# A nanobody against a Crp/Fnr family regulator

The nanobody covered a surface built from strands, neighbouring loops and parts of helices on a Crp/Fnr family transcriptional regulator from Bacteroidota, whose sequence here may represent a single domain. The site offered aromatic side chains, exposed backbone, a cluster of glutamates and the end of the chain. All structures and binding outcomes below were computed, and none was measured in an assay.

Target sequence: MNTSEFLKQMNSYYPLSEETISAIMAICSEEHYQKNELLLESGSMARYYYFIQSGLIGYYTTDEEGSSIYKIFFEEHSFVASTSAIIKNEPSDFNIIALEDCSVIKYPVKAFRELLEKYHDLALFHIRYLEKTGW

Starting nanobody: EVQLVESGGGLVQAGGSLRLSCAASGFTVSKYNMYWYRQAPGKEREWVAAITSSGKTHYADSVKGRFTISRDNSKNTVYLQMNSLKPEDTAVYYCNVKDRDGGDDYKSYWGQGTQVTVSS

The predicted pose of the binder on its target:
């Protein structure tokens, strides 16, 4: 599992110690999704964060007629999640889908929250991640 | 201030072509994913095409092979080349950008739209 871009992107938000990096890597796994495979289905609880190692991921909803309405796309080296569902502890209002064959790093929300209680630098990373916009 | 101004719409015969432009200001188009949407009368706004910051392109199934999204970074402008137009393509076309790299708490910025009407 190549984690160099994942760690580069994490450190770009806030510098992490080697101890913190080891703890994060212990809860991460690599997963592959084929084009058109769902990472998260609308109506499900969001239990994971994802980092795109390769590929393209999108968020979409379905209208009353069954058509997919795409909201936003993310390319490799982006973090993706239904953060609204995670924060509210509610089912996700949208789907997360692979628009190409994708390789991701995936880590559980629950385990990540436990690490946030232990590692101050990780907590600062998470704060900056949640506050960052593109402007 | 983020602004998007679409142009290039009009009336065209079925089988014809149009090129839409979206002039952007207040941000650099090459740093963000840029989107085209359209809205036909009585329908919800639907996604048509996207170009990512890295230059990858994606299209709705209904327009694949007929429409091409592109950008000119020197003019900070995004284009939609529409070929083999059908009456079903009649809609107001909107340019769009979103201000967030991840998650789902983002703000969308829309242009005023440009009308495309395809006569049979």
């Amino acid at each position: 599992m190549n984690t160099s871009e994942f760690l580069k992107q994490m450190n770009s938000y806030y510098p992490l110690s080697e101890e913190t990096i080891s703890a994060i890597m212990a809860i991460c796994s690599e997963e592959h999704y084929q084009k058109n495979e769902l990472l998260l289905e609308s109506g499900s609880m969001a239990r994971y964060y994802y980092f795109i190692q390769s590929g393209l991921i999108g968020y979409y909803t379905t209208d009353e007629e069954g058509s997919s309405i795409y909201k936003i796309f993310f390319e490799e080296h982006s973090f993706v999640a239904s953060t609204s569902a995670i924060i509210k502890n509610e089912p996700s209002d949208f789907n997360i889908i692979a628009l190409e064959d994708c390789s991701v790093i995936k880590y559980p929300v629950k385990a990540f929250r436990e690490l946030l209680e232990k590692y101050h630098d990780l907590a600062l990373f998470h704060i900056r991640y949640l506050e960052k916009t593109g402007w | 201030e983020v602004q998007l101004v679409e142009s290039g719409g009009g009336l065209v015969q079925a089988g014809g072509s149009l090129r839409l432009s979206c002039a952007a200001s207040g941000f650099t188009v090459s740093k963000y994913n840029m989107y085209w949407y359209r809205q036909a009368p009585g329908k919800e706004r639907e996604w048509v095409a996207a170009i990512t910051s890295s230059g990858k392109t994606h299209y709705a199934d209904s327009v694949k092979g007929r429409f091409t999204i592109s950008r000119d970074n020197s003019k900070n402008t995004v284009y939609l080349q529409m070929n083999s137009l059908k009456p079903e393509d009649t809609a107001v076309y909107y340019c769009n950008v979103k201000d967030r790299d991840g998650g789902d708490d983002y703000k969308s910025y829309w242009g005023q739209g440009t009308q495309v009407t395809v006569s049979s």

Residues are numbered sequentially along each chain, without an antibody numbering scheme. At the outset, the binder's CDR1 and framework lay along the target's strand from Tyr70 to Phe73, CDR2 faced the target's Glu75, Glu76 and Glu100, and CDR3 reached its terminal Trp135. Each step mutated the current lead, meaning the best design so far, and was compared with it.

## Step 1: His58Asn + Gly103Ser

This pair was predicted to bind more weakly than the starting design, and was dropped. In CDR2, His58 had touched the target's Leu56 and Phe73 and hydrogen-bonded to its Glu100. In CDR3, the backbone of Gly103 had bonded to the target's Tyr59. The variant could not be placed reliably, and neither mutation could be blamed individually.

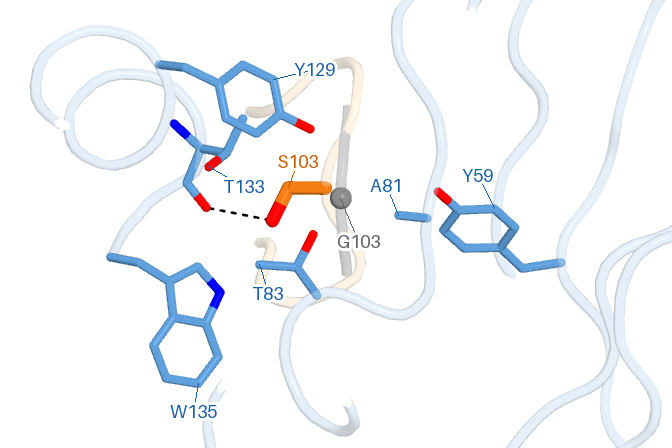
Gly103Ser near the target's Tyr59, Thr83 and Tyr129, with the old side chain gray, the new one orange and target residues blue. These views use one predicted model apiece and draw its polar contacts as dashes; the text counts only contacts that most of the models share.

## Step 2: Tyr106Ile

Tyr106Ile scored below the current lead and was not kept. The CDR3 tyrosine had rested against the target's Lys71 and Ile72. No dependable complex emerged with isoleucine, which is hydrophobic but perhaps too short and branched to replace a flat ring.

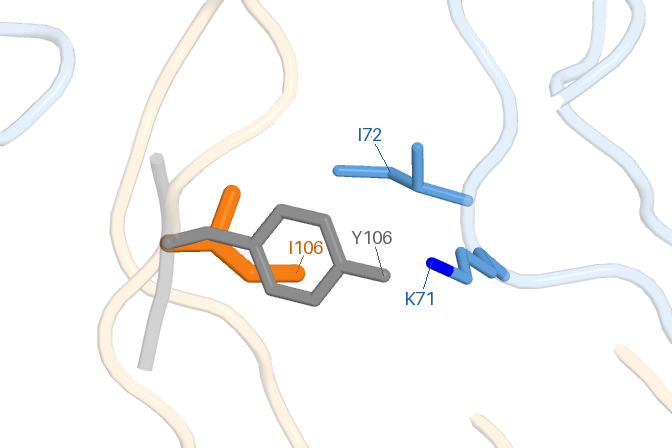
Tyr106Ile beside the target's Lys71 and Ile72.

## Step 3: Thr52Val

The model predicted Thr52Val to be harmful, so threonine stayed. This CDR2 residue had lain against the target's Glu75, and the variant's placement was uncertain. Valine has nearly the same shape but no hydroxyl, suggesting that the neighbouring carboxylate preferred a polar partner.

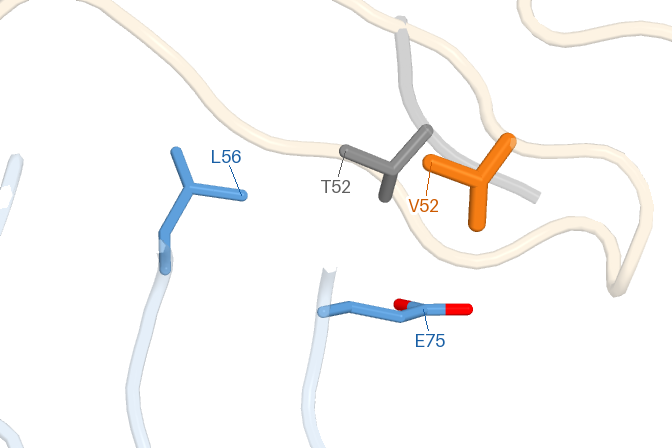
Thr52Val with the target's Leu56 and Glu75.

## Step 4: Lys98Tyr

With Lys98Tyr, predicted binding was weaker, and the current lead stood. Lys98, in CDR3, had lain along the target's Lys71 and Ile72 and hydrogen-bonded to the backbone of Lys71. The variant had no reliable binding geometry, and a rigid ring probably could not reproduce the reach of that flexible chain.

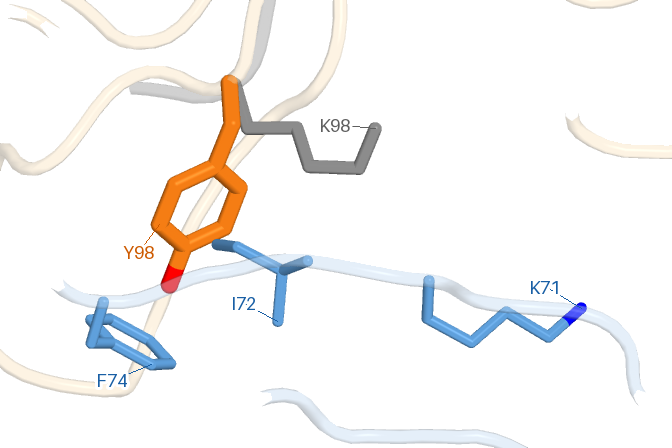
Lys98Tyr, laid onto the earlier design's pose, near the target's Lys71, Ile72 and Phe74.

## Step 5: Asp99Asn + Gly103Tyr

Together, these CDR3 mutations were predicted to bind much more tightly, and the variant became the current lead. Tyr103 exchanged glycine's backbone bond to the target's Tyr59 for side-chain contact with its Thr83, Ser84, Ile87 and Leu130. Asn99 stayed against the target's Gly134 and Trp135 but lacked the aspartate's hydrogen bonds to them.

The binder's Tyr32 also let go of the target's Gly134, and its Lys98 lost the bond to the target's Lys71. Covering a partly hydrophobic patch with a ring plausibly outweighed these losses, although removing the charge at 99 may also have contributed.

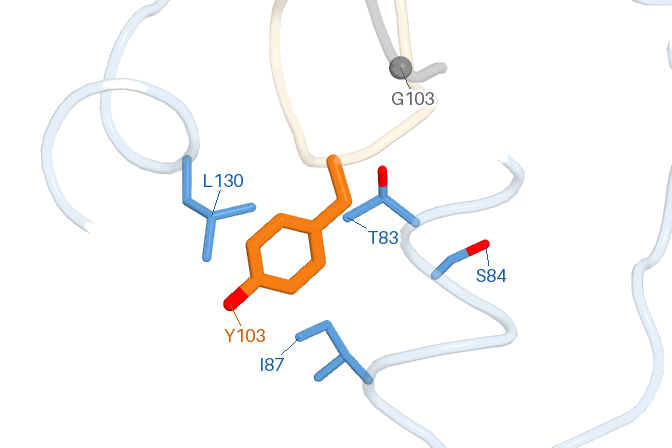
Gly103Tyr among the target's Thr83, Ser84, Ile87 and Leu130, with the old binder laid onto the new pose.

## Step 6: Tyr106Trp

Tyr106Trp was predicted to be harmless, scoring about level with the current lead, and was not adopted. By now the tyrosine touched the target's Ile72 and Phe74. Tryptophan kept both and extended to the target's Tyr59 and Lys71, so a larger ring fitted, but the added contact brought no evident benefit.

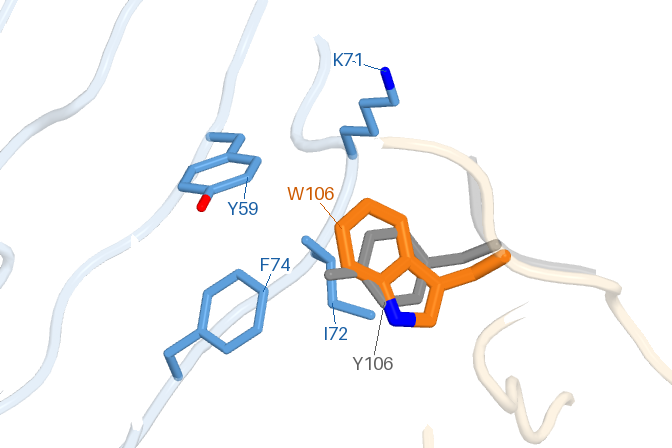
Tyr106Trp with the target's Tyr59, Lys71, Ile72 and Phe74.

## Step 7: Ala50Asp

Ala50Asp scored far below the current lead and was discarded. The methyl group of this CDR2 alanine had sat against the target's Phe73. The variant found no convincing fit, probably because burying a carboxylate against a nonpolar ring costs it its water without supplying a partner.

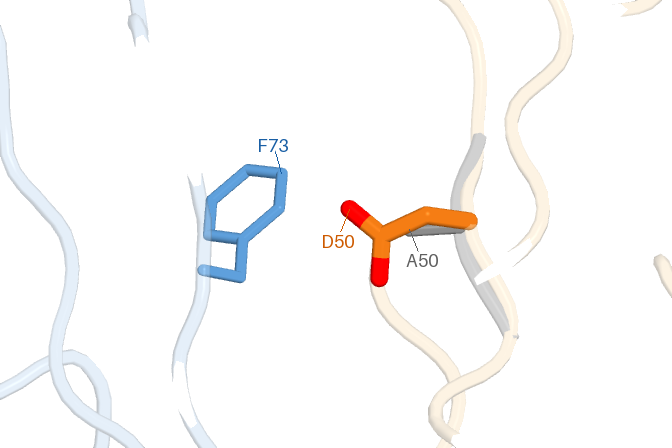
Ala50Asp, laid onto the earlier design's pose, beside the target's Phe73.

## Step 8: Tyr106Phe + Tyr109Trp

Much weaker binding was predicted for this CDR3 pair, which was set aside. Tyr106 had contacted the target's Ile72 and Phe74, and Tyr109 its Trp135. Both replacements were aromatic, yet the complex could not be modelled with confidence. The old contacts did not explain why.

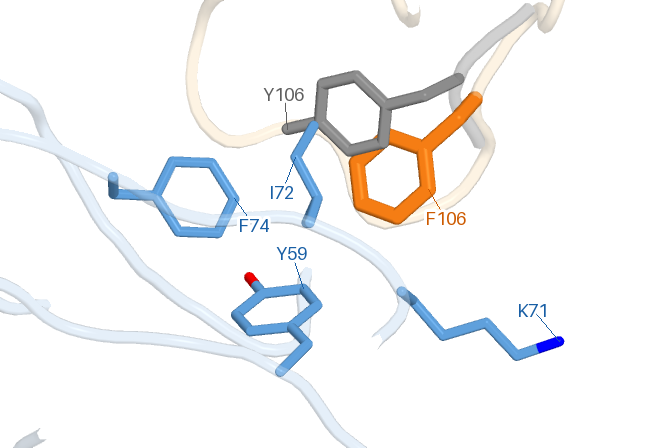
Tyr106Phe near the target's Tyr59, Lys71, Ile72 and Phe74.

## Step 9: Tyr106Leu

Tyr106Leu was predicted to be very harmful, leaving the current lead unchanged. Where tyrosine had met the target's Ile72 and Phe74, leucine gave no trustworthy arrangement. Taken with isoleucine and tryptophan, this suggested that the position needed an aromatic face as well as hydrophobicity.

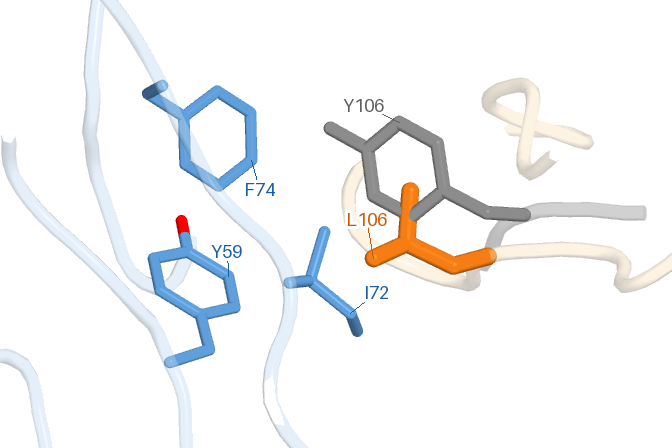
Tyr106Leu with the target's Tyr59, Ile72 and Phe74.

## Step 10: Tyr103Lys

The Tyr103Lys variant was predicted to bind far more weakly and went no further. The ring had covered the target's Thr83, Ser84, Ile87 and Leu130, whereas the lysine variant could not be positioned securely. A thin, charged chain presumably suited this uncharged patch poorly, which supported a real role for the tyrosine.

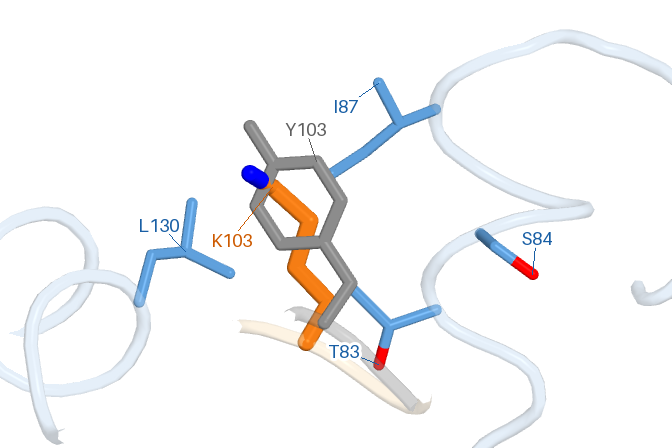
Tyr103Lys among the target's Thr83, Ser84, Ile87 and Leu130.

## Step 11: Asp104Gly

Asp104Gly scored above the current lead and replaced it. This CDR3 aspartate had been well connected, touching the target's Ser82, Thr83, Ser84 and Phe94 and hydrogen-bonding to its Lys71, Thr83 and Ser84. Glycine instead made a main-chain hydrogen bond with the target's Leu130.

The wider interface shifted too. The binder's Tyr35, Tyr37 and Lys43 gained contacts with the target's Ile72, Lys71 backbone and Glu65, respectively. Meanwhile, the binder's Lys56 lost its salt bridge to the target's Glu76, and its Tyr103 left the target's Thr83. Removing a partly buried charge and freeing the loop may have let the nanobody settle better.

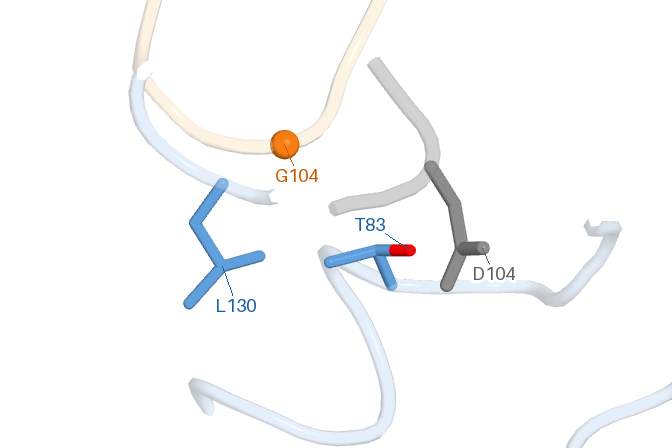
Asp104Gly near the target's Thr83 and Leu130, with the old binder laid onto the new pose.

## Step 12: Tyr35Gln

Predicted binding was much weaker with Tyr35Gln, so tyrosine was retained. In CDR1, it had touched the target's Ile72 and Phe73 and bonded to the Phe73 backbone. Glutamine kept only nonbonded contact with Phe73. The binder's Tyr37 moved its hydrogen bond from the target's Lys71 to Tyr70, and the binder's Glu46 lost the target's Ser67. Small contacts gained elsewhere did not compensate, suggesting that the ring and hydroxyl held the nanobody in register along the strand.

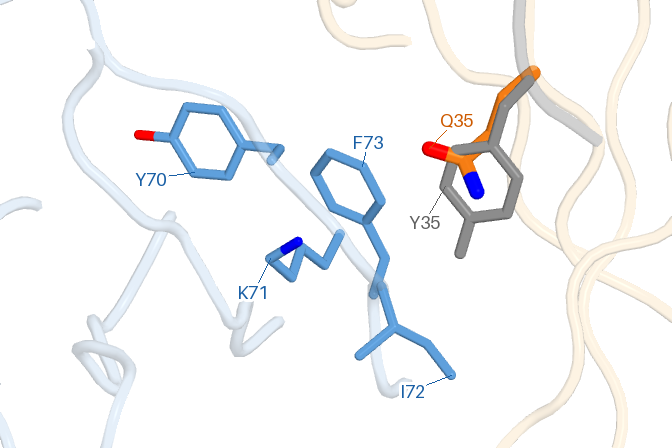
Tyr35Gln along the target's strand from Tyr70 to Phe73.

## Step 13: Arg100Ile

Arg100Ile was predicted to be strongly harmful and was rejected. The CDR3 arginine had stretched along the target's Tyr129, Lys132 and Thr133, with hydrogen bonds to the backbone of Tyr129 and Gly134. Isoleucine yielded no reliable complex, probably for lack of arginine's length and side-chain donors.

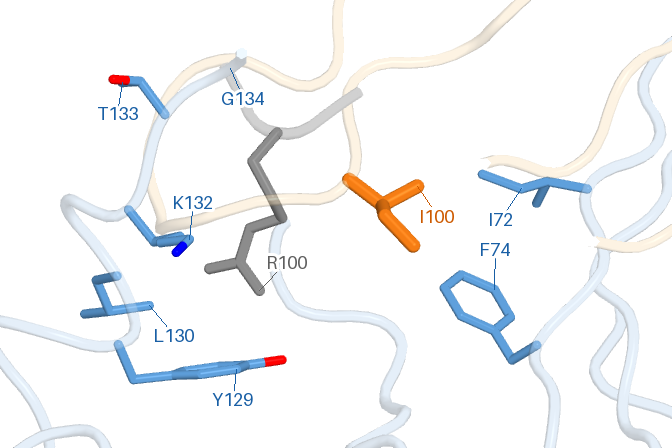
Arg100Ile, laid onto the earlier design's pose, near the target's Tyr129, Lys132, Thr133 and Gly134.

## Step 14: Asn33Arg + Tyr35Thr + Arg100Tyr + Tyr106Phe

This combination scored far below the current lead and was not carried forward. The binder's Asn33 and Tyr35 had both bonded to the target's Phe73 backbone, its Arg100 had held the target's terminal segment, and its Tyr106 had met the target's Ile72 and Phe74. The variant's placement was unresolved. Positions 35 and 100 had already proved sensitive, but no single cause could be isolated.

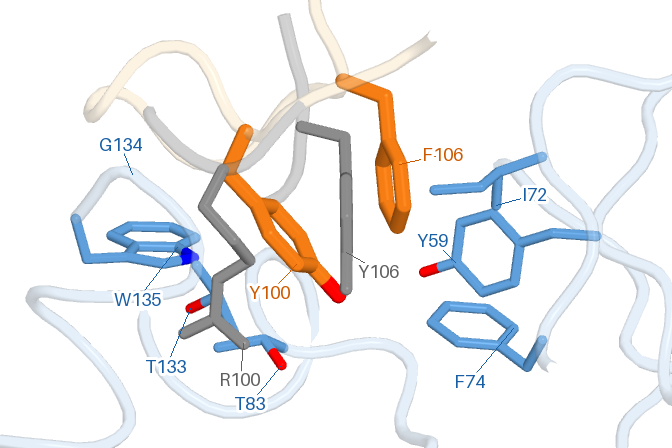
Arg100Tyr and Tyr106Phe with the target's Ile72, Phe74 and Thr133 to Trp135.

## Step 15: Asn99Lys

Asn99Lys was predicted to bind much more weakly, and asparagine remained. Lysine touched the target's Gly134 and Trp135 just as asparagine had. Elsewhere, the binder's Glu46 and Arg100 lost close contact with the target's Ser67 and Lys132, respectively. These modest changes did not explain so large a drop, though a long positive chain may have disturbed the loop.

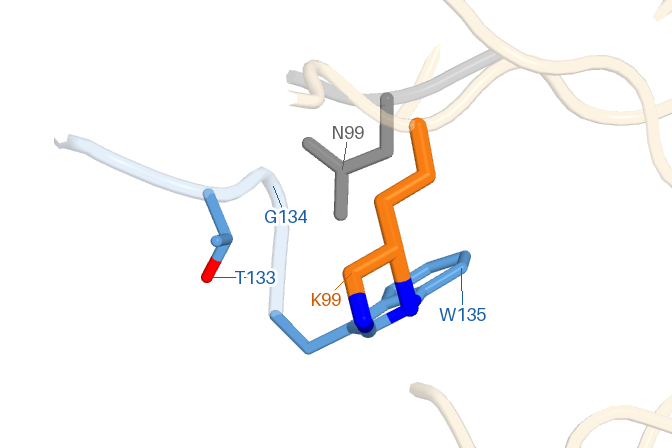
Asn99Lys beside the target's Thr133, Gly134 and Trp135.

## Step 16: Lys56Arg

Lys56Arg was predicted to be helpful and entered the current lead. The CDR2 lysine had paired only with the target's Glu100. Arginine formed salt bridges with the target's Glu75, Glu76 and Glu100 and also touched its Leu56. The charge was unchanged, so the gain probably came from the broad guanidinium group spanning the acidic cluster.

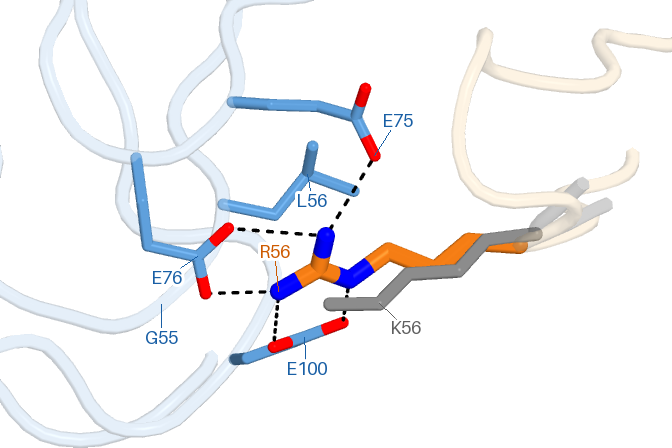
Lys56Arg with the target's Leu56, Glu75, Glu76 and Glu100.

## Step 17: His58Asn + Asp101Ser + Tyr106Phe + Tyr109Trp

Tighter binding was predicted for this set, and all four mutations were kept. Asn58 retained the target's Phe73 but lost its Leu56, while Ser101 in CDR3 only grazed the target's Thr133, as aspartate had. Phe106 preserved contact with the target's Ile72 and Phe74. Trp109 stayed against the target's Trp135, without the tyrosine's hydrogen bond.

The new contacts came from unmutated residues. The binder's Arg100 bonded to the target's Tyr13, and its Tyr103 touched the target's Leu130 and bonded to Glu131. No single mutation could be credited. Three had appeared in lower-scoring variants, so their effect evidently depended on the surrounding sequence.

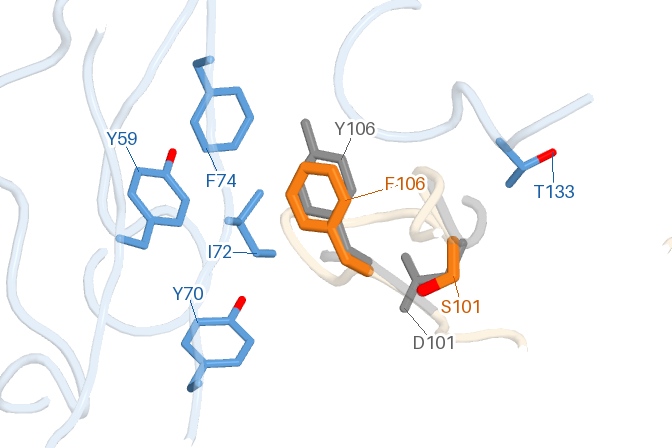
Tyr106Phe and Asp101Ser near the target's Ile72, Phe74 and Thr133.

## The final design

The step 17 variant was the best overall, scoring far above the start with a confidently modelled interface. It carried Lys56Arg + His58Asn + Asp99Asn + Asp101Ser + Gly103Tyr + Asp104Gly + Tyr106Phe + Tyr109Trp.

Final nanobody: EVQLVESGGGLVQAGGSLRLSCAASGFTVSKYNMYWYRQAPGKEREWVAAITSSGRTNYADSVKGRFTISRDNSKNTVYLQMNSLKPEDTAVYYCNVKNRSGYGDFKSWWGQGTQVTVSS

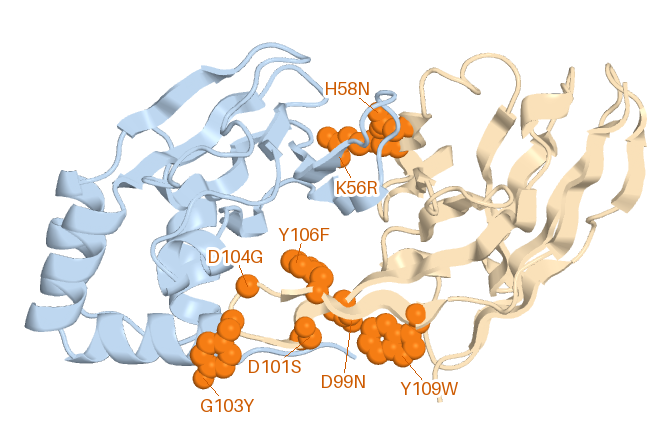
The final complex, with the target pale blue, the binder pale orange and side chains that differ from the start as orange spheres.

## What this target wants from a binder

Along the target's strand from Lys71 to Phe74, the predictions favored nonpolar cover combined with hydrogen bonds to the backbone. On the binder, that meant tyrosine at 35, a small nonpolar residue at 50, lysine at 98 and an aromatic ring at 106. At the target's acidic cluster, they favored arginine at binder position 56 and a hydroxyl at 52.

Near the target's Ile87, Leu130 and terminal segment, the predictions favored a CDR3 with asparagine at 99, arginine at 100, tyrosine at 103 and glycine at 104. Aromatic residues at binder positions 27, 32 and 109 lay against the target's Trp135, though none was tested alone.

The predictions argued against aspartate at binder position 50, lysine at 99 or 103, aliphatic replacements at 52, 100 or 106, and giving up Tyr35 or Lys98. They also cautioned against judging a residue by its contacts alone, since the well-connected Asp104 scored below a glycine.